# Varying a nanobody against Paenibacillus acetyl-CoA acetyltransferase

The target was acetyl-CoA acetyltransferase from Paenibacillus.

Target sequence: MMNEPIQQQLQPLYQADPAMVQSVKSARDRVHDVARHCLNRPVRVHTMAGHVHEGVIVHVDDDHLYIRVTVHDQTRGFFNPLASAYAYNDVILPLVLYNLLAITLLYT

Starting nanobody, numbered sequentially along the chain: QLQLVESGGGLVQAGGSMRLSCAASGTISKKIMGWHRQAPGKQRELVAKIFFESTDYDDSVKGRFTISRDNTKNTVYLQMNSLKVEDTAVYYCAAKQFGYDQEPYWGQGTQVTVSS

However plausible they may seem, all structures and binding effects here were computed, not measured.

## 1. F51N+F98D

With F51N+F98D, computed binding went far down from the starting nanobody, our first parent. Binder F51 had rested against target V58, H59, Y66 and I92, and binder F98 against target Y66, I92 and P94. The variant could not be placed reliably, probably because small polar groups covered that largely hydrophobic surface poorly.

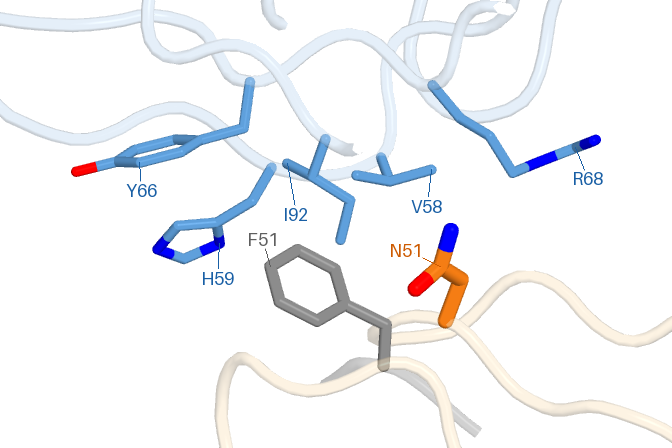
F51N near target V58, H59, Y66 and I92, with the old side chain gray, the new one orange and target residues blue. In every panel, a dashed line is a polar contact in that particular model; the text follows the consensus of the predictions, so the two can differ.

## 2. F51Y+F52A

F51Y+F52A was also predicted to bind much more weakly, with no dependable pose. Alanine removed the binder ring that had lain on target H59, while tyrosine added a hydroxyl next door. Either could have been responsible.

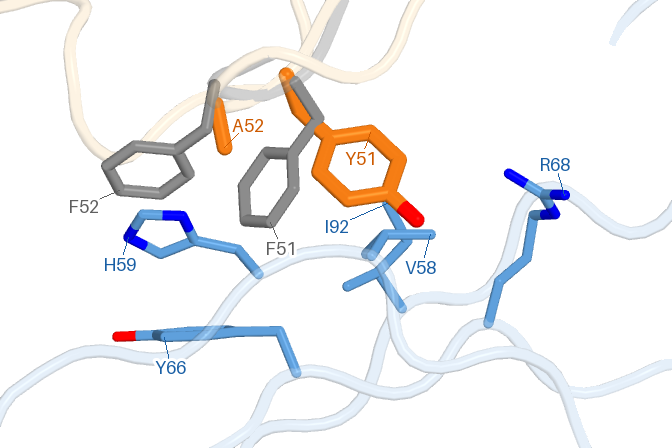
F51Y+F52A laid onto the parent's pose, near target V58, H59, Y66 and I92.

## 3. E53G+Y100R

E53G+Y100R was predicted to be harmless, but was not kept. The pose shifted, and binder E53's hydrogen bond to target H59 disappeared. Binder Y100 had touched target V91 and L93, whereas arginine retained only L93. Apparently neither lost contact was essential.

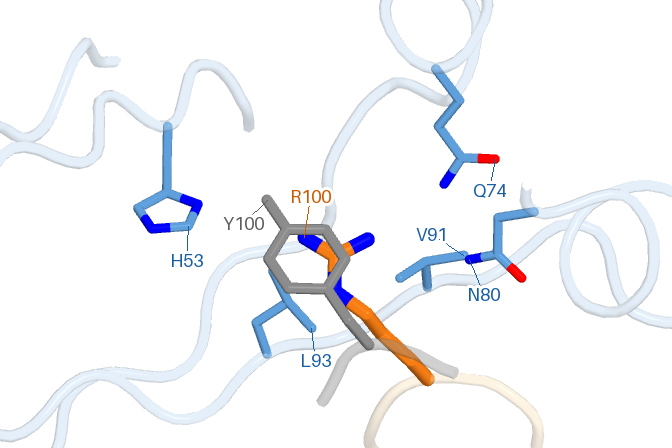
Y100R with target Q74, N80, V91 and L93.

## 4. F52L+E103K+P104D

For F52L+E103K+P104D, computed binding fell steeply and no convincing complex emerged. Of these binder residues, only F52 had made a steady contact, with target H59. Replacing the proline and altering charges might also have disturbed the CDR3 loop.

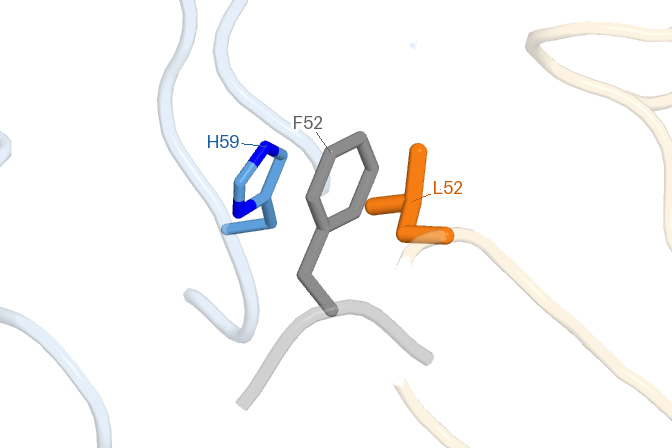
F52L beside target H59.

## 5. F98K+Q102V+E103Y

F98K+Q102V+E103Y was predicted to be very harmful and left the pose uncertain. Binder Q102 and E103 had lacked steady contacts, so suspicion fell on F98K. As in variant 1, a charge replaced the ring against target Y66, I92 and P94, though neither variant isolated that change.

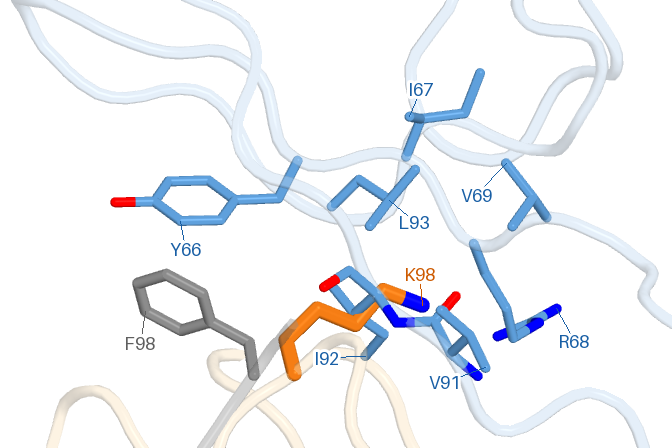
F98K laid onto the parent's pose, near target Y66, R68 and I92.

## 6. Y100M+E103L

Y100M+E103L left computed binding about level, and the parent stayed. Despite a shifted pose, binder M100 lay against target V91 and L93 as tyrosine had, suggesting that a flexible hydrophobic chain could do the ring's job. Binder position 103 still had no steady partner.

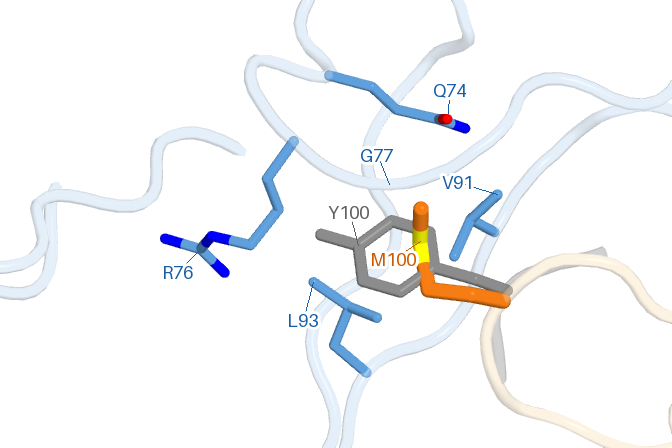
Y100M near target V91 and L93, with the parent laid onto the new pose.

## 7. F51S+E103Y

Much weaker binding was predicted for F51S+E103Y, which had no reliable placement. Serine, small and polar, was probably a poor substitute against target V58, H59, Y66 and I92, although the binder's new tyrosine could have contributed.

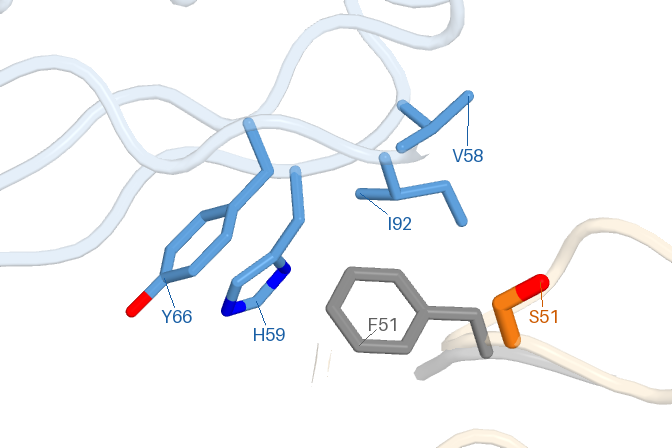
F51S facing target V58, H59, Y66 and I92.

## 8. I32L+Q102L+P104E

I32L+Q102L+P104E sent computed binding sharply down, leaving no trustworthy pose. Among these binder residues only I32 had a steady contact, with target I92, and leucine preserved its hydrophobic character. The contacts thus explained little, though an acid had again replaced binder P104.

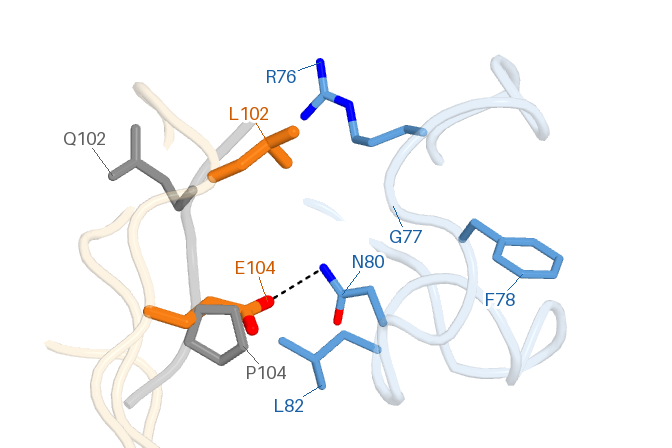
P104E+Q102L with target R76, F78, N80 and L82.

## 9. I32K+Y100E

I32K+Y100E was predicted to bind far more weakly, and its pose was unresolved. Binder I32 and Y100 had together covered target V91, I92 and L93. These particular charges may have suited that nonpolar stretch poorly, although arginine had been tolerated at binder position 100.

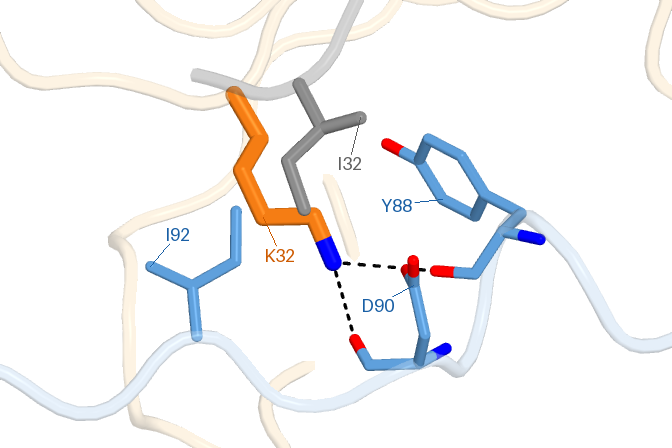
I32K near target Y88, D90 and I92.

## 10. F51L+G99M

Computed binding dropped heavily with F51L+G99M, and no clear pose remained. Binder G99 had made a backbone-to-backbone hydrogen bond with I92 in a target strand. Adding a side chain may have hindered that close approach, but the loss of the binder's F51 ring clouded the interpretation.

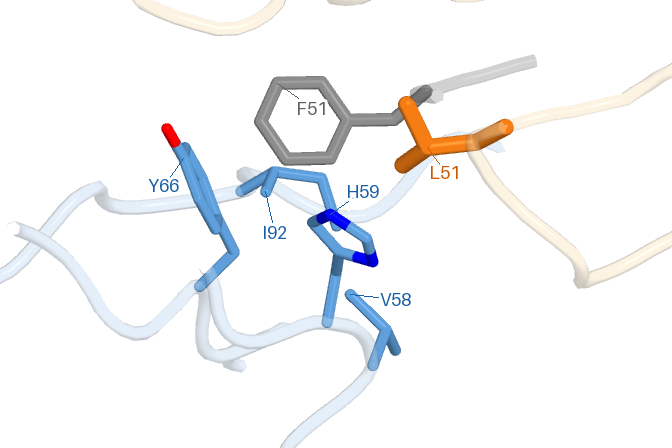
F51L with target V58, H59, Y66 and I92.

## 11. I32R+F52T

I32R+F52T was predicted to be harmful. The old side chains had leaned on target I92 and H59 respectively, and the new ones could not be located with confidence. As in variant 9, a long positive side chain at binder position 32 was a possible cause.

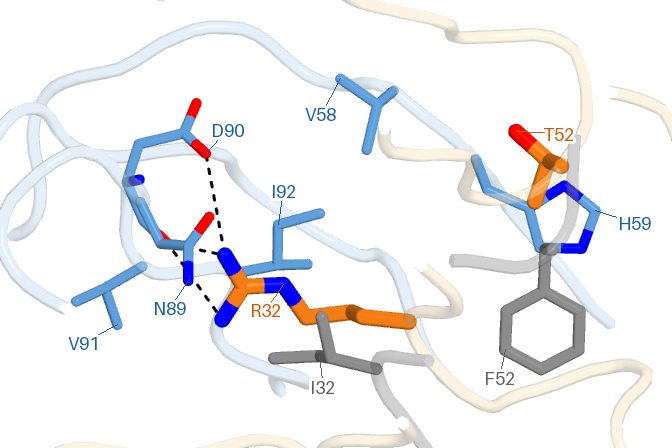
I32R+F52T near target H59, D90 and I92.

## 12. F52T+S54Y

F52T+S54Y made little difference to computed binding and was set aside. Binder T52 still touched target H59. Binder Y54 kept serine's contact with target V58, reached target I92 and R68, and hydrogen-bonded to the latter. Either the F52 ring was dispensable, or these additions offset its loss.

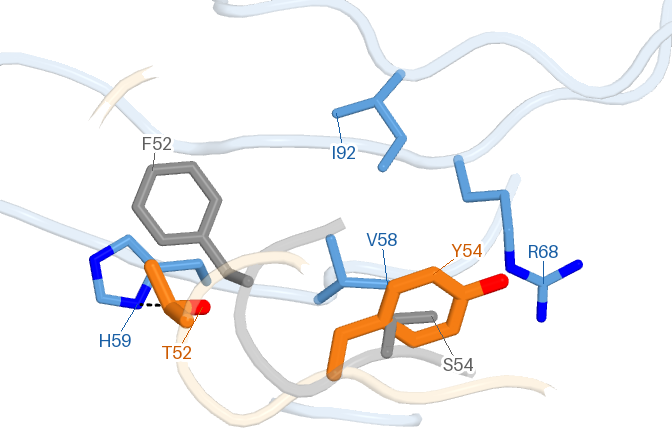
S54Y+F52T with target V58, H59, R68 and I92.

## 13. I32E+K49Y

With I32E+K49Y, computed binding went up, and this variant became the parent. Binder E32 stayed against target I92, while binder position 49 traded a salt bridge with target D90 for packing against target Y86.

As the pose shifted, binder K30 gained a salt bridge to target D61 and binder F52 reached target Y66, while binder S54 loosened from target V58. The benefit may therefore have come partly from reseating the whole nanobody.

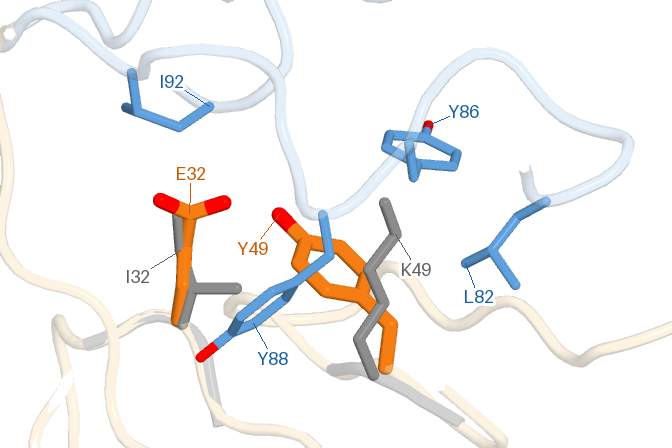
K49Y+I32E near target Y86, Y88 and I92, with the previous parent laid onto the new pose.

## 14. A95D+E103D

A95D+E103D was predicted to bind more weakly than this new parent. Neither binder position had a steady contact before or after, suggesting an indirect effect. The pose moved, breaking the bridge from binder K30 to target D61, switching binder Y49 from target Y86 to R68, and bringing binder K96 near that same positive arginine.

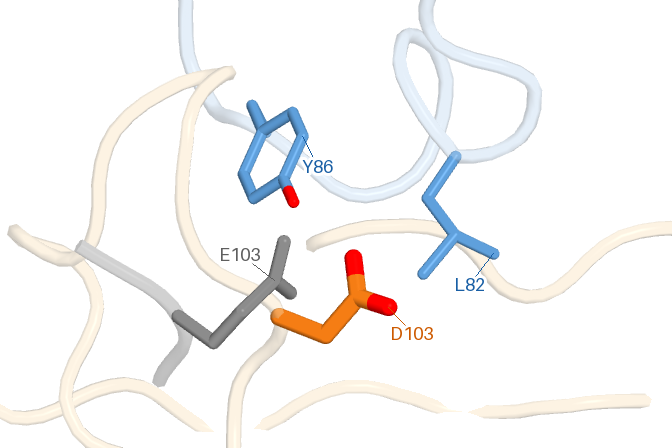
E103D with target L82 and Y86, the parent laid onto the new pose.

## 15. T55N+K96Q+Q102Y

T55N+K96Q+Q102Y also lowered computed binding. Binder K96 had lain along target Y88 and hydrogen-bonded to the backbone of target D90, but glutamine only grazed target Y86. The other changed positions had no steady contacts either way. The shifted binder also lost its K30 bridge and F52's contact with target Y66, which probably added to the cost.

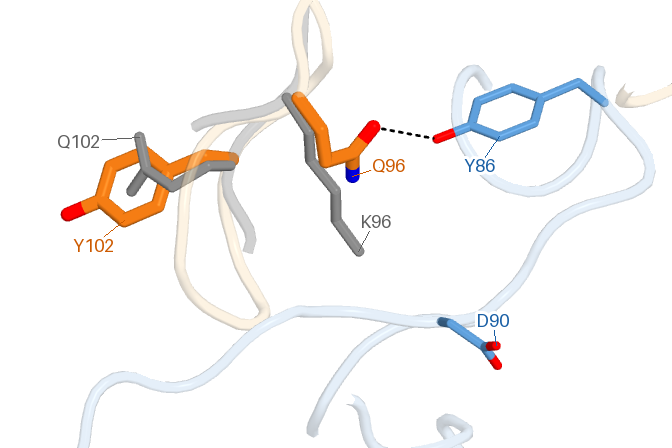
K96Q+Q102Y near target Y86 and D90, with the parent laid onto the new pose.

## 16. G34P+S54R

G34P+S54R was predicted to be helpful, and both changes were carried forward. Binder S54 had merely brushed target V58 and Y86. In an adjusted pose, arginine packed against V58 and hydrogen-bonded to its backbone and to target N40, despite the nearby positive charge of target R68. Binder P34, like the glycine, had no steady contact, but might have helped by stiffening the chain.

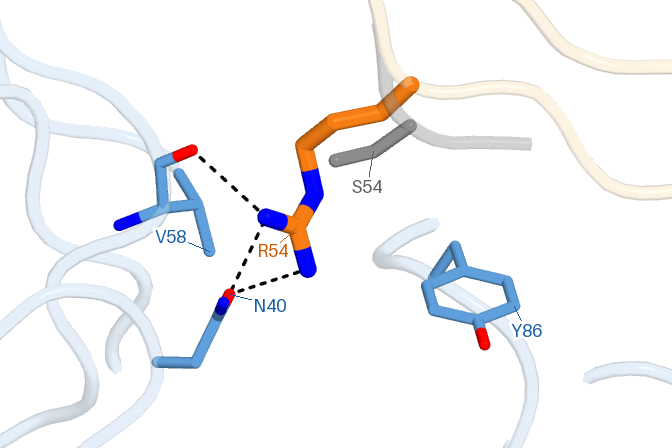
S54R with target N40, V58 and Y86.

## 17. R54S+K96R

R54S+K96R drove computed binding far down, so the parent stayed. Yet binder S54 kept arginine's hydrogen bonds. Binder K96 had only skimmed the target in this parent, whereas R96 met target F79 and Y86 and hydrogen-bonded to the D90 backbone.

Those local contacts did not explain the loss. The accompanying shift may have mattered more, since it again separated binder K30 from target D61 and binder F52 from target Y66.

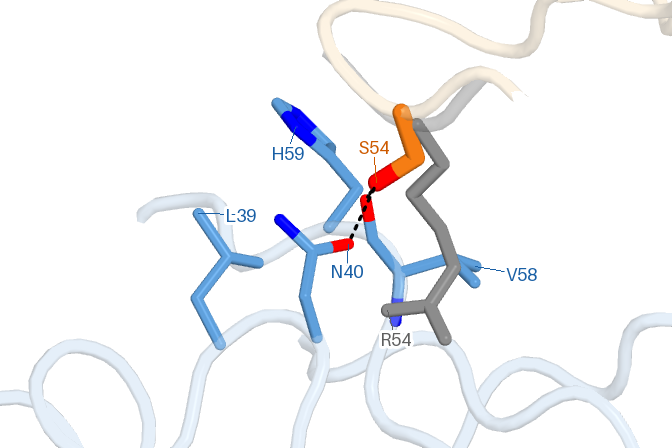
R54S near target N40, V58 and H59, with the parent laid onto the new pose.

## 18. Y49K+F51V+K96R

Y49K+F51V+K96R was predicted to bind more tightly and was kept. In a shifted pose, binder position 49 left target Y86 and regained its salt bridge with target D90. Binder R96 also bridged to D90, hydrogen-bonded to its backbone and lay against target Y88. Binder E32 left target I92 to pair with target R68, and binder P34 met target Y88.

This network apparently outweighed the closeness of binder K49 and R96 to target arginines. It may also have compensated for the smaller binder V51, which retained target I92 but lost V58 and Y66.

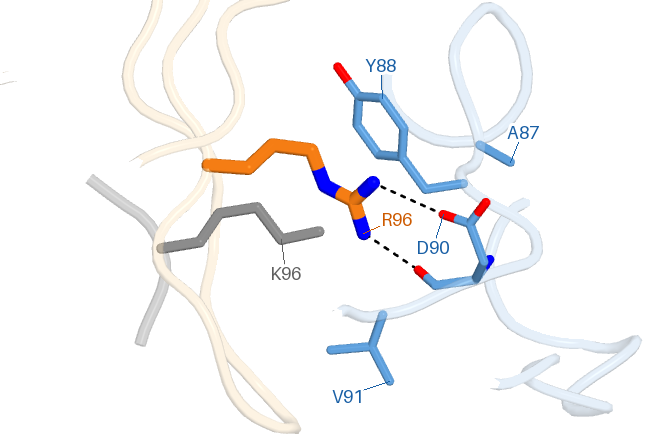
K96R with target A87, Y88, D90 and V91.

## What the predictions favored

Variant 18 was the best overall, predicted to bind far more tightly than the start. It carried I32E+G34P+F51V+S54R+K96R, with K49 restored.

Final sequence: QLQLVESGGGLVQAGGSMRLSCAASGTISKKEMPWHRQAPGKQRELVAKIVFERTDYDDSVKGRFTISRDNTKNTVYLQMNSLKVEDTAVYYCAARQFGYDQEPYWGQGTQVTVSS

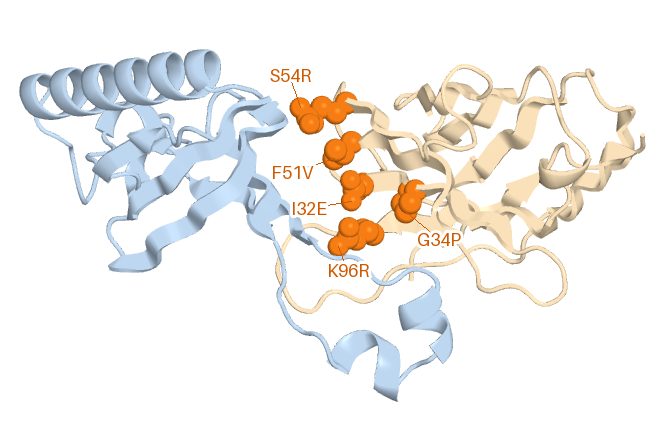
The final complex, with the target pale blue, the binder pale orange and side chains differing from the start as orange spheres.

So what did this target want? Changes always came in groups, so the answer remained an inference. The predictions favored hydrophobic cover for the target's strands: binder F98 on target Y66, I92 and P94, binder F52 on target H59 and Y66, and a nonpolar binder residue 51 on target I92. Binder G99 supplied backbone pairing, while position 100 accepted tyrosine, methionine or arginine against target L93.

Around that core, they favored complementary charges: binder K30 with target D61, binder E32 with target R68, and binder K49 and R96 with target D90. Binder E53 and R54 hydrogen-bonded to target H59 and N40 respectively. Target Y86 and Y88 were covered with help from binder P34 and P104 and framework residues H36, R44 and W106.

The predictions argued against variants with a charge at binder position 98, a small polar residue at 51, a positive residue at 32, a bulky one at 99 or an acid at 104, and against poses that broke the K30 bridge. Context mattered too: K96R appeared in both a large predicted loss and the best design, where it joined K49 in pairing with target D90.